A binder for this site on a thioredoxin family protein from Acinetobacter must cover exposed nonpolar side chains while accommodating the polar side chains and loop backbone that lie among them. Displacing water from the former is generally favorable, whereas burying the latter is costly unless new hydrogen bonds form. The binder considered here is a nanobody, and residues are numbered sequentially along each chain rather than by an antibody scheme. All structures and binding outcomes are computational predictions, not measurements.

The target sequence is: MSEITVLTLDNFSSAIRGEDHLDEQIAIIFFSASWCQPCKNMKLVFQKAVENMSGSKVNFGIVDIAQSPNLAQQYGIKSVPSIAIFKASELVKVIAGETTFSHLMDEFKQVFNEVR

The starting nanobody is: DVQLQESGGGSVQAGGSLTLSCTASGLVSSIYMAGWYRQAPGKERELIATIYSDGSTTYKDSVQGRFIITRDNTGDNTKSTVTLQMNRLKPEDTAVYYCNTFSSRSLEFTWGQGTRVTVSS

Structure prediction before any mutation:
Amino acid sequence: MSEITVLTLDNFSSAIRGEDHLDEQIAIIFFSASWCQPCKNMKLVFQKAVENMSGSKVNFGIVDIAQSPNLAQQYGIKSVPSIAIFKASELVKVIAGETTFSHLMDEFKQVFNEVR
Amino acid sequence: DVQLQESGGGSVQAGGSLTLSCTASGLVSSIYMAGWYRQAPGKERELIATIYSDGSTTYKDSVQGRFIITRDNTGDNTKSTVTLQMNRLKPEDTAVYYCNTFSSRSLEFTWGQGTRVTVSS
Repeated sequence: MSEITVLTLDNFSSAIRGEDHLDEQIAIIFFSASWCQPCKNMKLVFQKAVENMSGSKVNFGIVDIAQSPNLAQQYGIKSVPSIAIFKASELVKVIAGETTFSHLMDEFKQVFNEVR
Repeated sequence: DVQLQESGGGSVQAGGSLTLSCTASGLVSSIYMAGWYRQAPGKERELIATIYSDGSTTYKDSVQGRFIITRDNTGDNTKSTVTLQMNRLKPEDTAVYYCNTFSSRSLEFTWGQGTRVTVSS
């Protein structure tokens, strides 16, 4: 089952790189603030999307921008909630703001199709 | 919902001190956290100090004990000053320093324009 890992500066690089540096790792990272109501709403959408991707080789993570504002700045995250998609340690897409489950899954499928 | 203006940069000899100021205007009660970042030539921008709305602070190890971040909201809900007191400056502290705030209302980060600090040997 897919788990959502709490990410900080200590483990972020490993999450986007994966265990084997030879593999093309996809990581999907939710940037959030725990007190932010749009972030709480989007967390439910994100969790549903993670459940729908059970068995995938995707690393899922969450960053608290209050605890780790430097990670948000490092990857150009300008607001919360935001979802950042990494492929082979490279940021390939940012989805800013609240969105629907169906739109989020469409965005993920686009990234997966580009991997082929 | 806030606008930032930085000041206080300049040149100083190693061992000296400088005070940077970041004046925030607008809806300053919405500022959840403010931080000072710096970017040395050829380097990536790095977070060095943060102050939160509850007054708590964090520092990068390289500046811990030398730099002090404070915030003053005295008397006027339309302005706030975030200050970085930099002591015992070293040549490796040479950088452009940026103020950054995060608003709990807009849920966005805002950057200042930057102020240059040069520390000579």

In the starting complex, the nanobody's third complementarity-determining loop (CDR3) lies against target Trp35, Ile65 and Val80 and forms backbone hydrogen bonds with target Lys78 and Val80. CDR1 and CDR2 meet the target around Ala66, while framework residues Tyr37, Arg45, Leu47 and Trp111 rest on the target helix bearing Asn70 and Gln73. Each step modifies the current lead and is compared with it.

The first step combines Ser53Asp in CDR2 with Arg105Ser in CDR3, replacing two residues that have no steady contact with the target. Predicted binding is stronger, and both substitutions are carried forward. Neither new residue makes a steady contact, and binder Arg45 and Tyr52 lose their packing on target Gln73 and Ala66, respectively, so the contacts do not explain the gain.

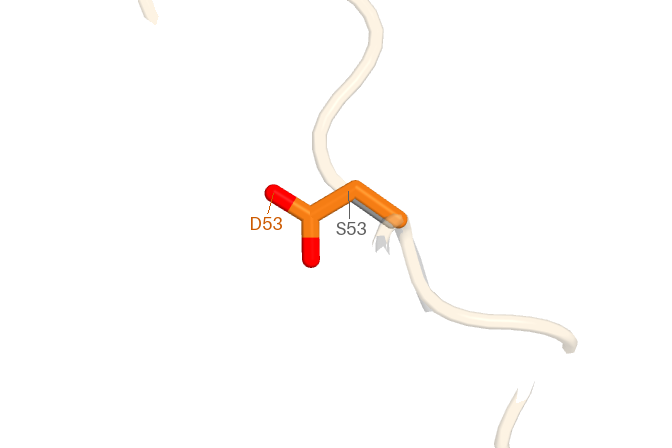
Ser53Asp, with the old side chain in gray and the new in orange; target residues, blue in these close-ups, are here too distant to be drawn. Throughout, dashed lines are the polar contacts of just the one model drawn; the text counts only contacts that most of the models share.

Phe102Trp and Phe109Tyr alter two CDR3 aromatics. Phe102 lies against target Trp35, Ile65 and Val80, while Phe109 contacts target Ile65, Ala72, Gln73 and Lys78 and pairs with the Lys78 backbone. Predicted affinity is far lower, and no reliable binding mode emerges. One or both enlarged side chains may fit poorly.

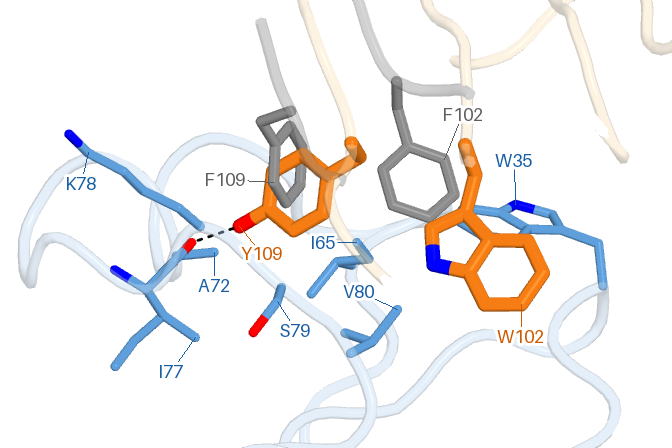
Phe102Trp and Phe109Tyr among target residues including Trp35, Ile65, Ala72 and Val80.

Phe102Leu alone changes the side chain that meets target Trp35, Ile65 and Val80. It is computed to be strongly unfavorable, leaving the nanobody's placement uncertain. Since leucine is also nonpolar, the size and flat shape of the phenyl ring probably matter here.

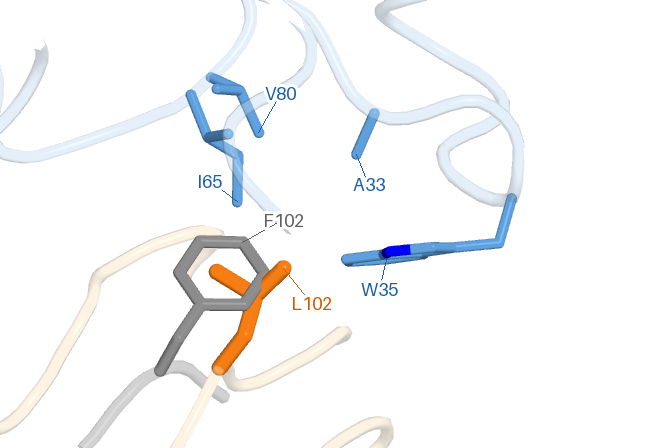
Phe102Leu beside target Ala33, Trp35, Ile65 and Val80.

Asn100Leu replaces a CDR3 residue that only grazes target Gln73. Predicted binding is essentially unchanged, and the substitution is not kept. The nanobody shifts: Leu100 and Met33 now meet target Trp35, and binder Tyr37 hydrogen-bonds to that residue and to the target Ile65 backbone. These gains may be offset as binder Tyr32 leaves target Trp35 and Ala66, and Met33 leaves Ile65.

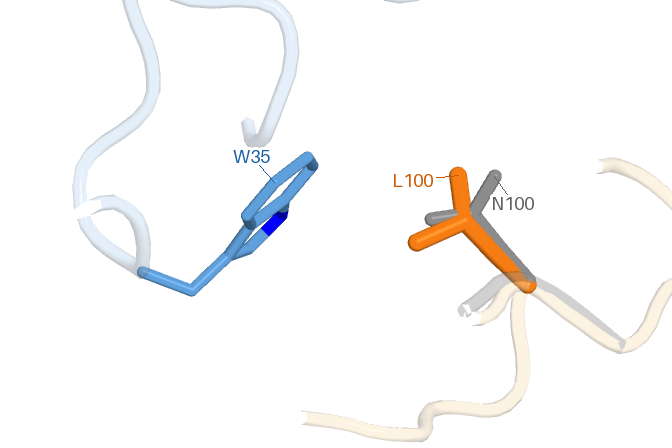
Asn100Leu beside target Trp35, with the old binder superposed on the new pose.

Ser29Phe changes a CDR1 residue with no persistent target contact. Predicted binding is much weaker, and the complex is poorly defined. The contacts offer no explanation, although a bulky ring might disturb the conformation of the loop.

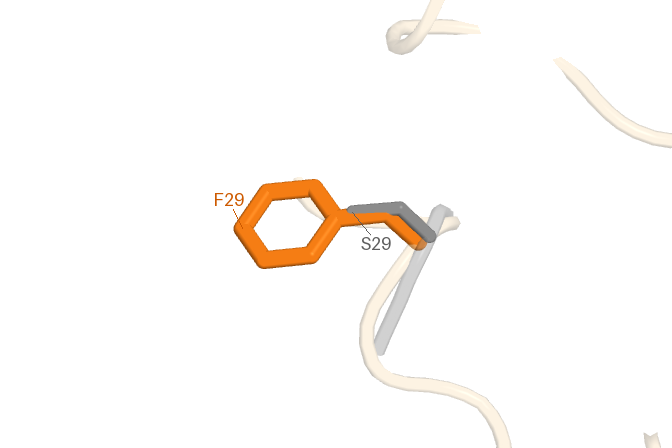
Ser29Phe superposed on the earlier pose, with no target residue near enough to be drawn.

The next step pairs Tyr32Lys in CDR1 with Tyr52Glu in CDR2. Tyr32 rests on target Trp35 and Ala66, and Tyr52 hydrogen-bonds to the Ala66 backbone. The pair is computed to be highly unfavorable and yields no dependable structure. Charged groups plausibly suit this nonpolar patch poorly, though either substitution could be responsible.

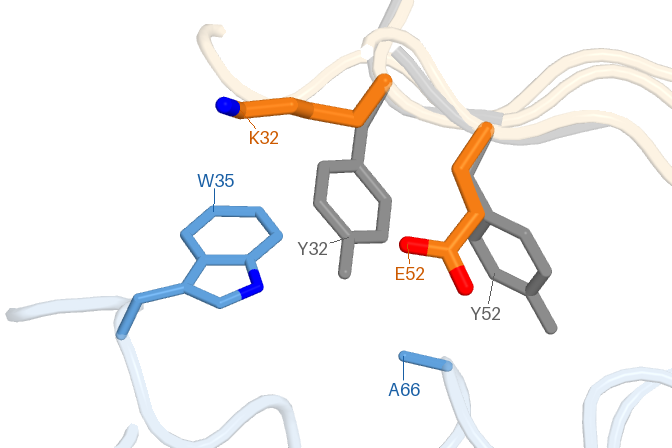
Tyr32Lys and Tyr52Glu superposed on the earlier pose, near target Trp35 and Ala66.

Glu108Ser shortens a CDR3 residue in marginal contact with target Lys78 and Ser79. Predicted affinity stays about level, and the current lead retains glutamate. The serine sits against target Ser79, and the result suggests that the negative charge contributes little overall despite the nearby lysine.

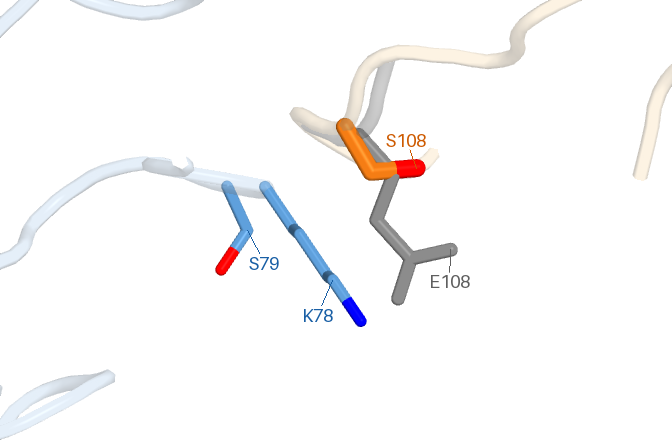
Glu108Ser next to target Lys78 and Ser79.

Leu107Lys and Glu108Gly change that same glutamate and its neighbor. Leu107 contacts target Trp35, Cys36, Pro38 and Val80 and shares a backbone hydrogen bond with Val80. Predicted binding is far weaker, with no trustworthy placement of the nanobody. Lysine may bring charge into a nonpolar hollow, and glycine may loosen the segment that pairs with the target backbone.

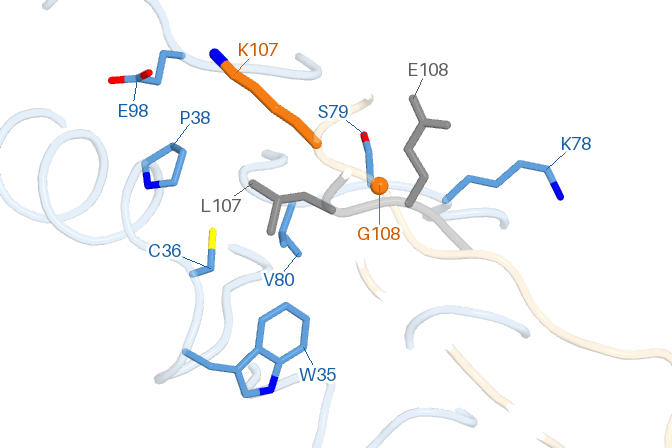
Leu107Lys and Glu108Gly with target residues including Trp35, Cys36, Pro38 and Val80.

Ser104Gly and Phe109Leu, both in CDR3, replace a serine touching target Trp35 and the ring lying on target Ile65 and Ala72. The variant has much lower predicted affinity and an unresolved binding mode. Added loop flexibility, lost aromatic packing or both could account for this.

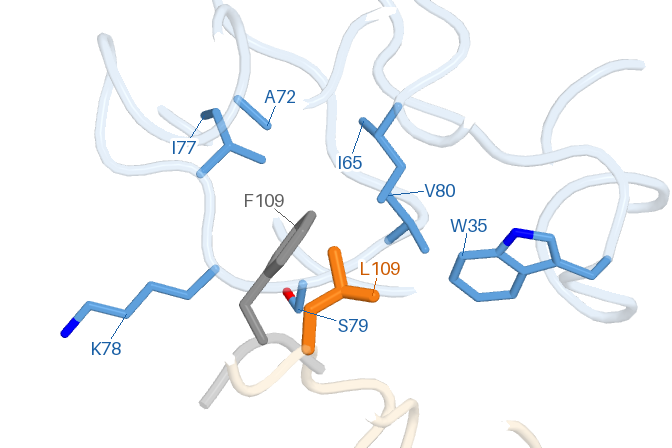
Phe109Leu among target residues including Ile65, Ala72 and Lys78.

Ser104Thr adds a single methyl group to the serine that touches target Trp35. The change is computed to be strongly unfavorable, and no new contacts can be assigned reliably. Threonine branches next to the backbone, which may crowd the loop or alter its preferred conformation.

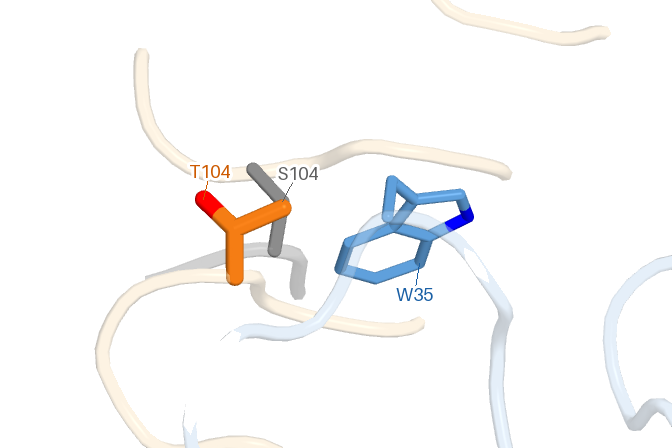
Ser104Thr beside target Trp35.

Met33Phe and Tyr52Ile come next. Met33, in CDR1, spans target Ile65, Ala66 and Pro69, while Tyr52 supplies the hydrogen bond to Ala66. Predicted binding is much weaker, without a well-defined complex. Isoleucine's side chain cannot form that bond, and a rigid ring may fit less well than flexible methionine, but the effects are not separable.

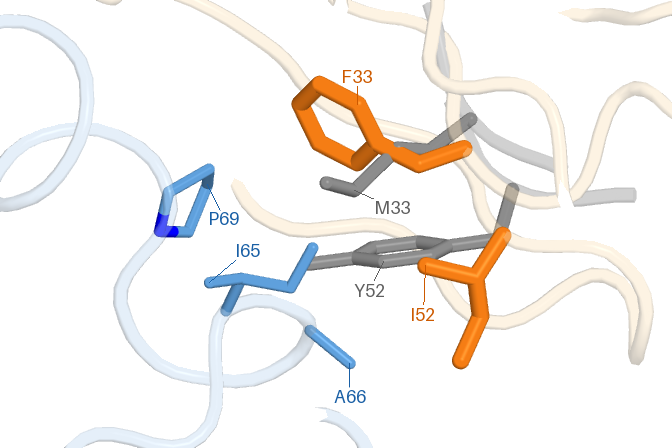
Met33Phe and Tyr52Ile facing target Ile65, Ala66 and Pro69.

Phe109Gln puts an amide in place of the ring contacting target Ile65, Ala72, Gln73 and Lys78. Predicted affinity falls sharply, and the binding geometry becomes uncertain. This isolated substitution suggests that the position needs nonpolar bulk, since glutamine could in principle make the same backbone hydrogen bond.

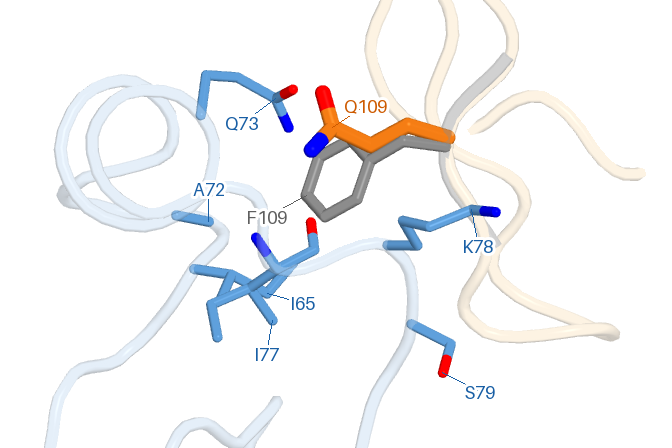
Phe109Gln superposed on the earlier pose, near target residues including Ile65, Ala72, Gln73 and Lys78.

Met33Trp and Phe109Glu replace two residues that both touch target Ile65. Together they are computed to be highly unfavorable, giving no reliable complex. A carboxylate at position 109 probably shares glutamine's mismatch and adds the cost of burying charge, while tryptophan may be too large at position 33.

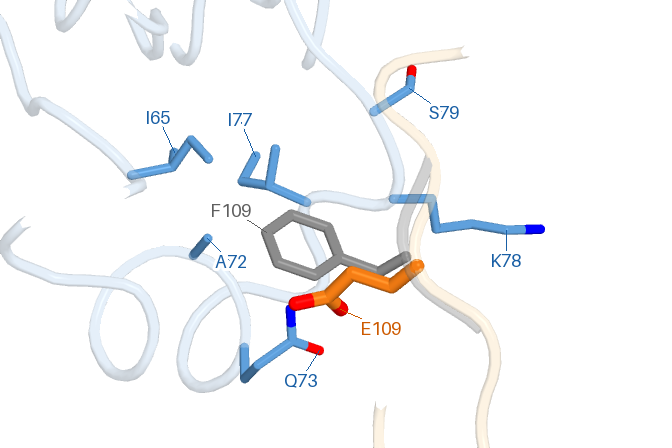
Phe109Glu superposed on the earlier pose, near target residues including Ile65, Ala72 and Lys78.

Met33Ile and Tyr52Trp revisit the methionine on target Ile65, Ala66 and Pro69 and the tyrosine bonded to Ala66. Predicted binding is far weaker. Trp52 keeps the hydrogen bond and also packs against Ala66, but Ile33 no longer reaches Pro69, and binder Tyr32 loses contact with Ala66. The shorter reach of isoleucine may contribute, although these modest changes do not fully explain so large a loss.

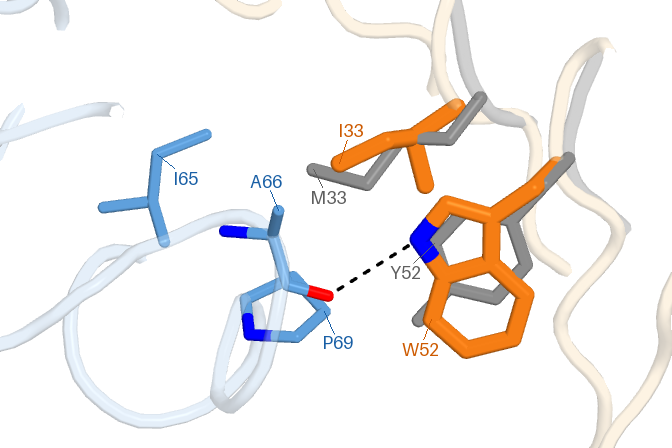
Met33Ile and Tyr52Trp facing target Ile65, Ala66 and Pro69.

Asn100Gly and Phe109Leu alter the residue grazing target Gln73 and the ring on target Ile65 and Ala72. Predicted affinity is much lower, and the nanobody cannot be placed with confidence. Both variants containing Leu109 fare poorly, which points toward the lost ring, but each also introduces a glycine.

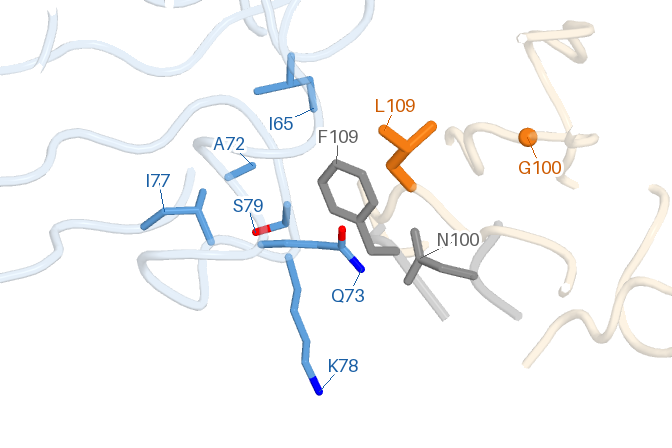
Asn100Gly and Phe109Leu with target residues including Ile65, Ala72, Gln73 and Lys78.

Thr58Lys and Asn100Ser replace a CDR2 residue without steady target contact and the asparagine that brushes target Gln73. The pair is computed to be favorable, and both substitutions enter the current lead. Lys58 hydrogen-bonds to target Gln67, whereas Ser100 makes no lasting contact. Binder Arg45 regains target Gln73, and binder Leu47 and Phe109 now touch target Pro69. The long lysine appears to reach a new polar partner, and the smaller serine may let the helix settle closer, though neither effect is isolated.

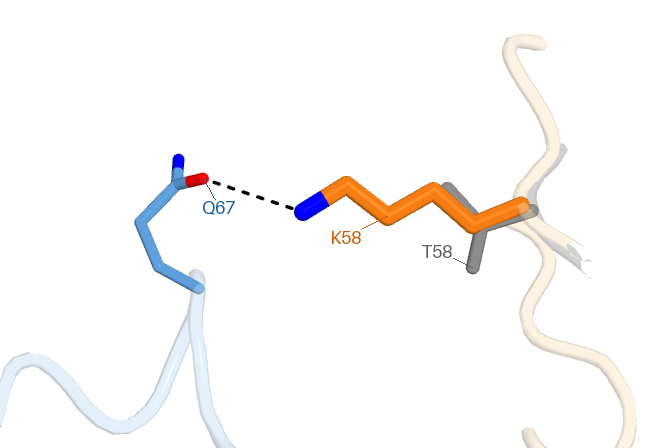
Thr58Lys beside target Gln67.

Ser104Arg lengthens the CDR3 side chain touching target Trp35. Predicted affinity is higher, and the substitution is kept. Arg104 contacts the same tryptophan, possibly through broader packing or a cation–π interaction with the indole ring. Unlike threonine, arginine is unbranched near the backbone, which may explain their opposite outcomes.

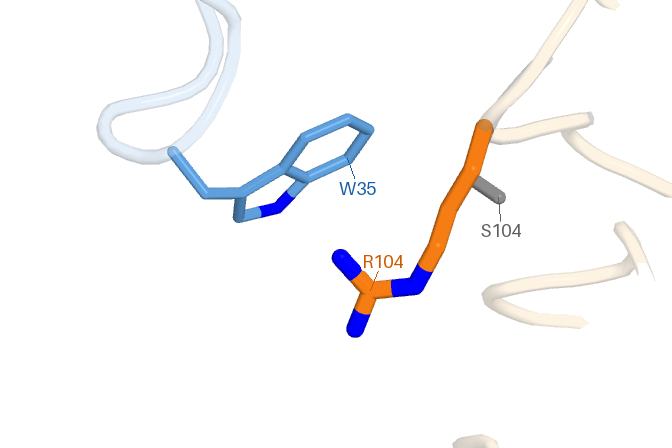
Ser104Arg beside target Trp35.

The best design overall carries Ser53Asp, Thr58Lys, Asn100Ser, Ser104Arg and Arg105Ser. Its predicted binding is far stronger than that of the starting nanobody, and its interface is modelled with confidence.

Its sequence is: DVQLQESGGGSVQAGGSLTLSCTASGLVSSIYMAGWYRQAPGKERELIATIYDDGSTKYKDSVQGRFIITRDNTGDNTKSTVTLQMNRLKPEDTAVYYCSTFSRSSLEFTWGQGTRVTVSS

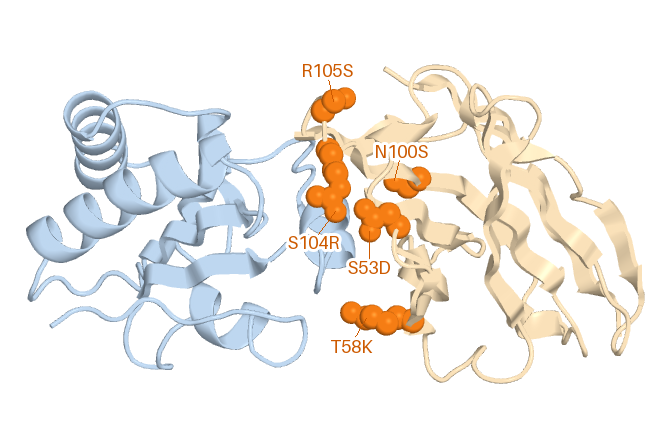
The whole final complex, with the target in pale blue, the binder in pale orange and side chains that differ from the start as orange spheres.

The predictions favor a binder that covers target Trp35, Ile65 and Val80 with closely fitted nonpolar side chains: phenylalanine at positions 102 and 109 and leucine at 107, with the backbones of 107 and 109 bonded to target Val80 and Lys78. They also favor retaining binder Tyr32, Met33 and Tyr52 around target Ala66, although these residues, like Leu107, are varied only in paired substitutions. Gains arise around this core, with arginine at 104 against target Trp35, with lysine at 58 reaching target Gln67 alongside serine at 100, and, for unclear reasons, with the binder pair Asp53 and Ser105. Position 108 tolerates serine. The predictions disfavor polar or charged replacements in the core, resizing of its side chains, threonine at 104 and phenylalanine at 29.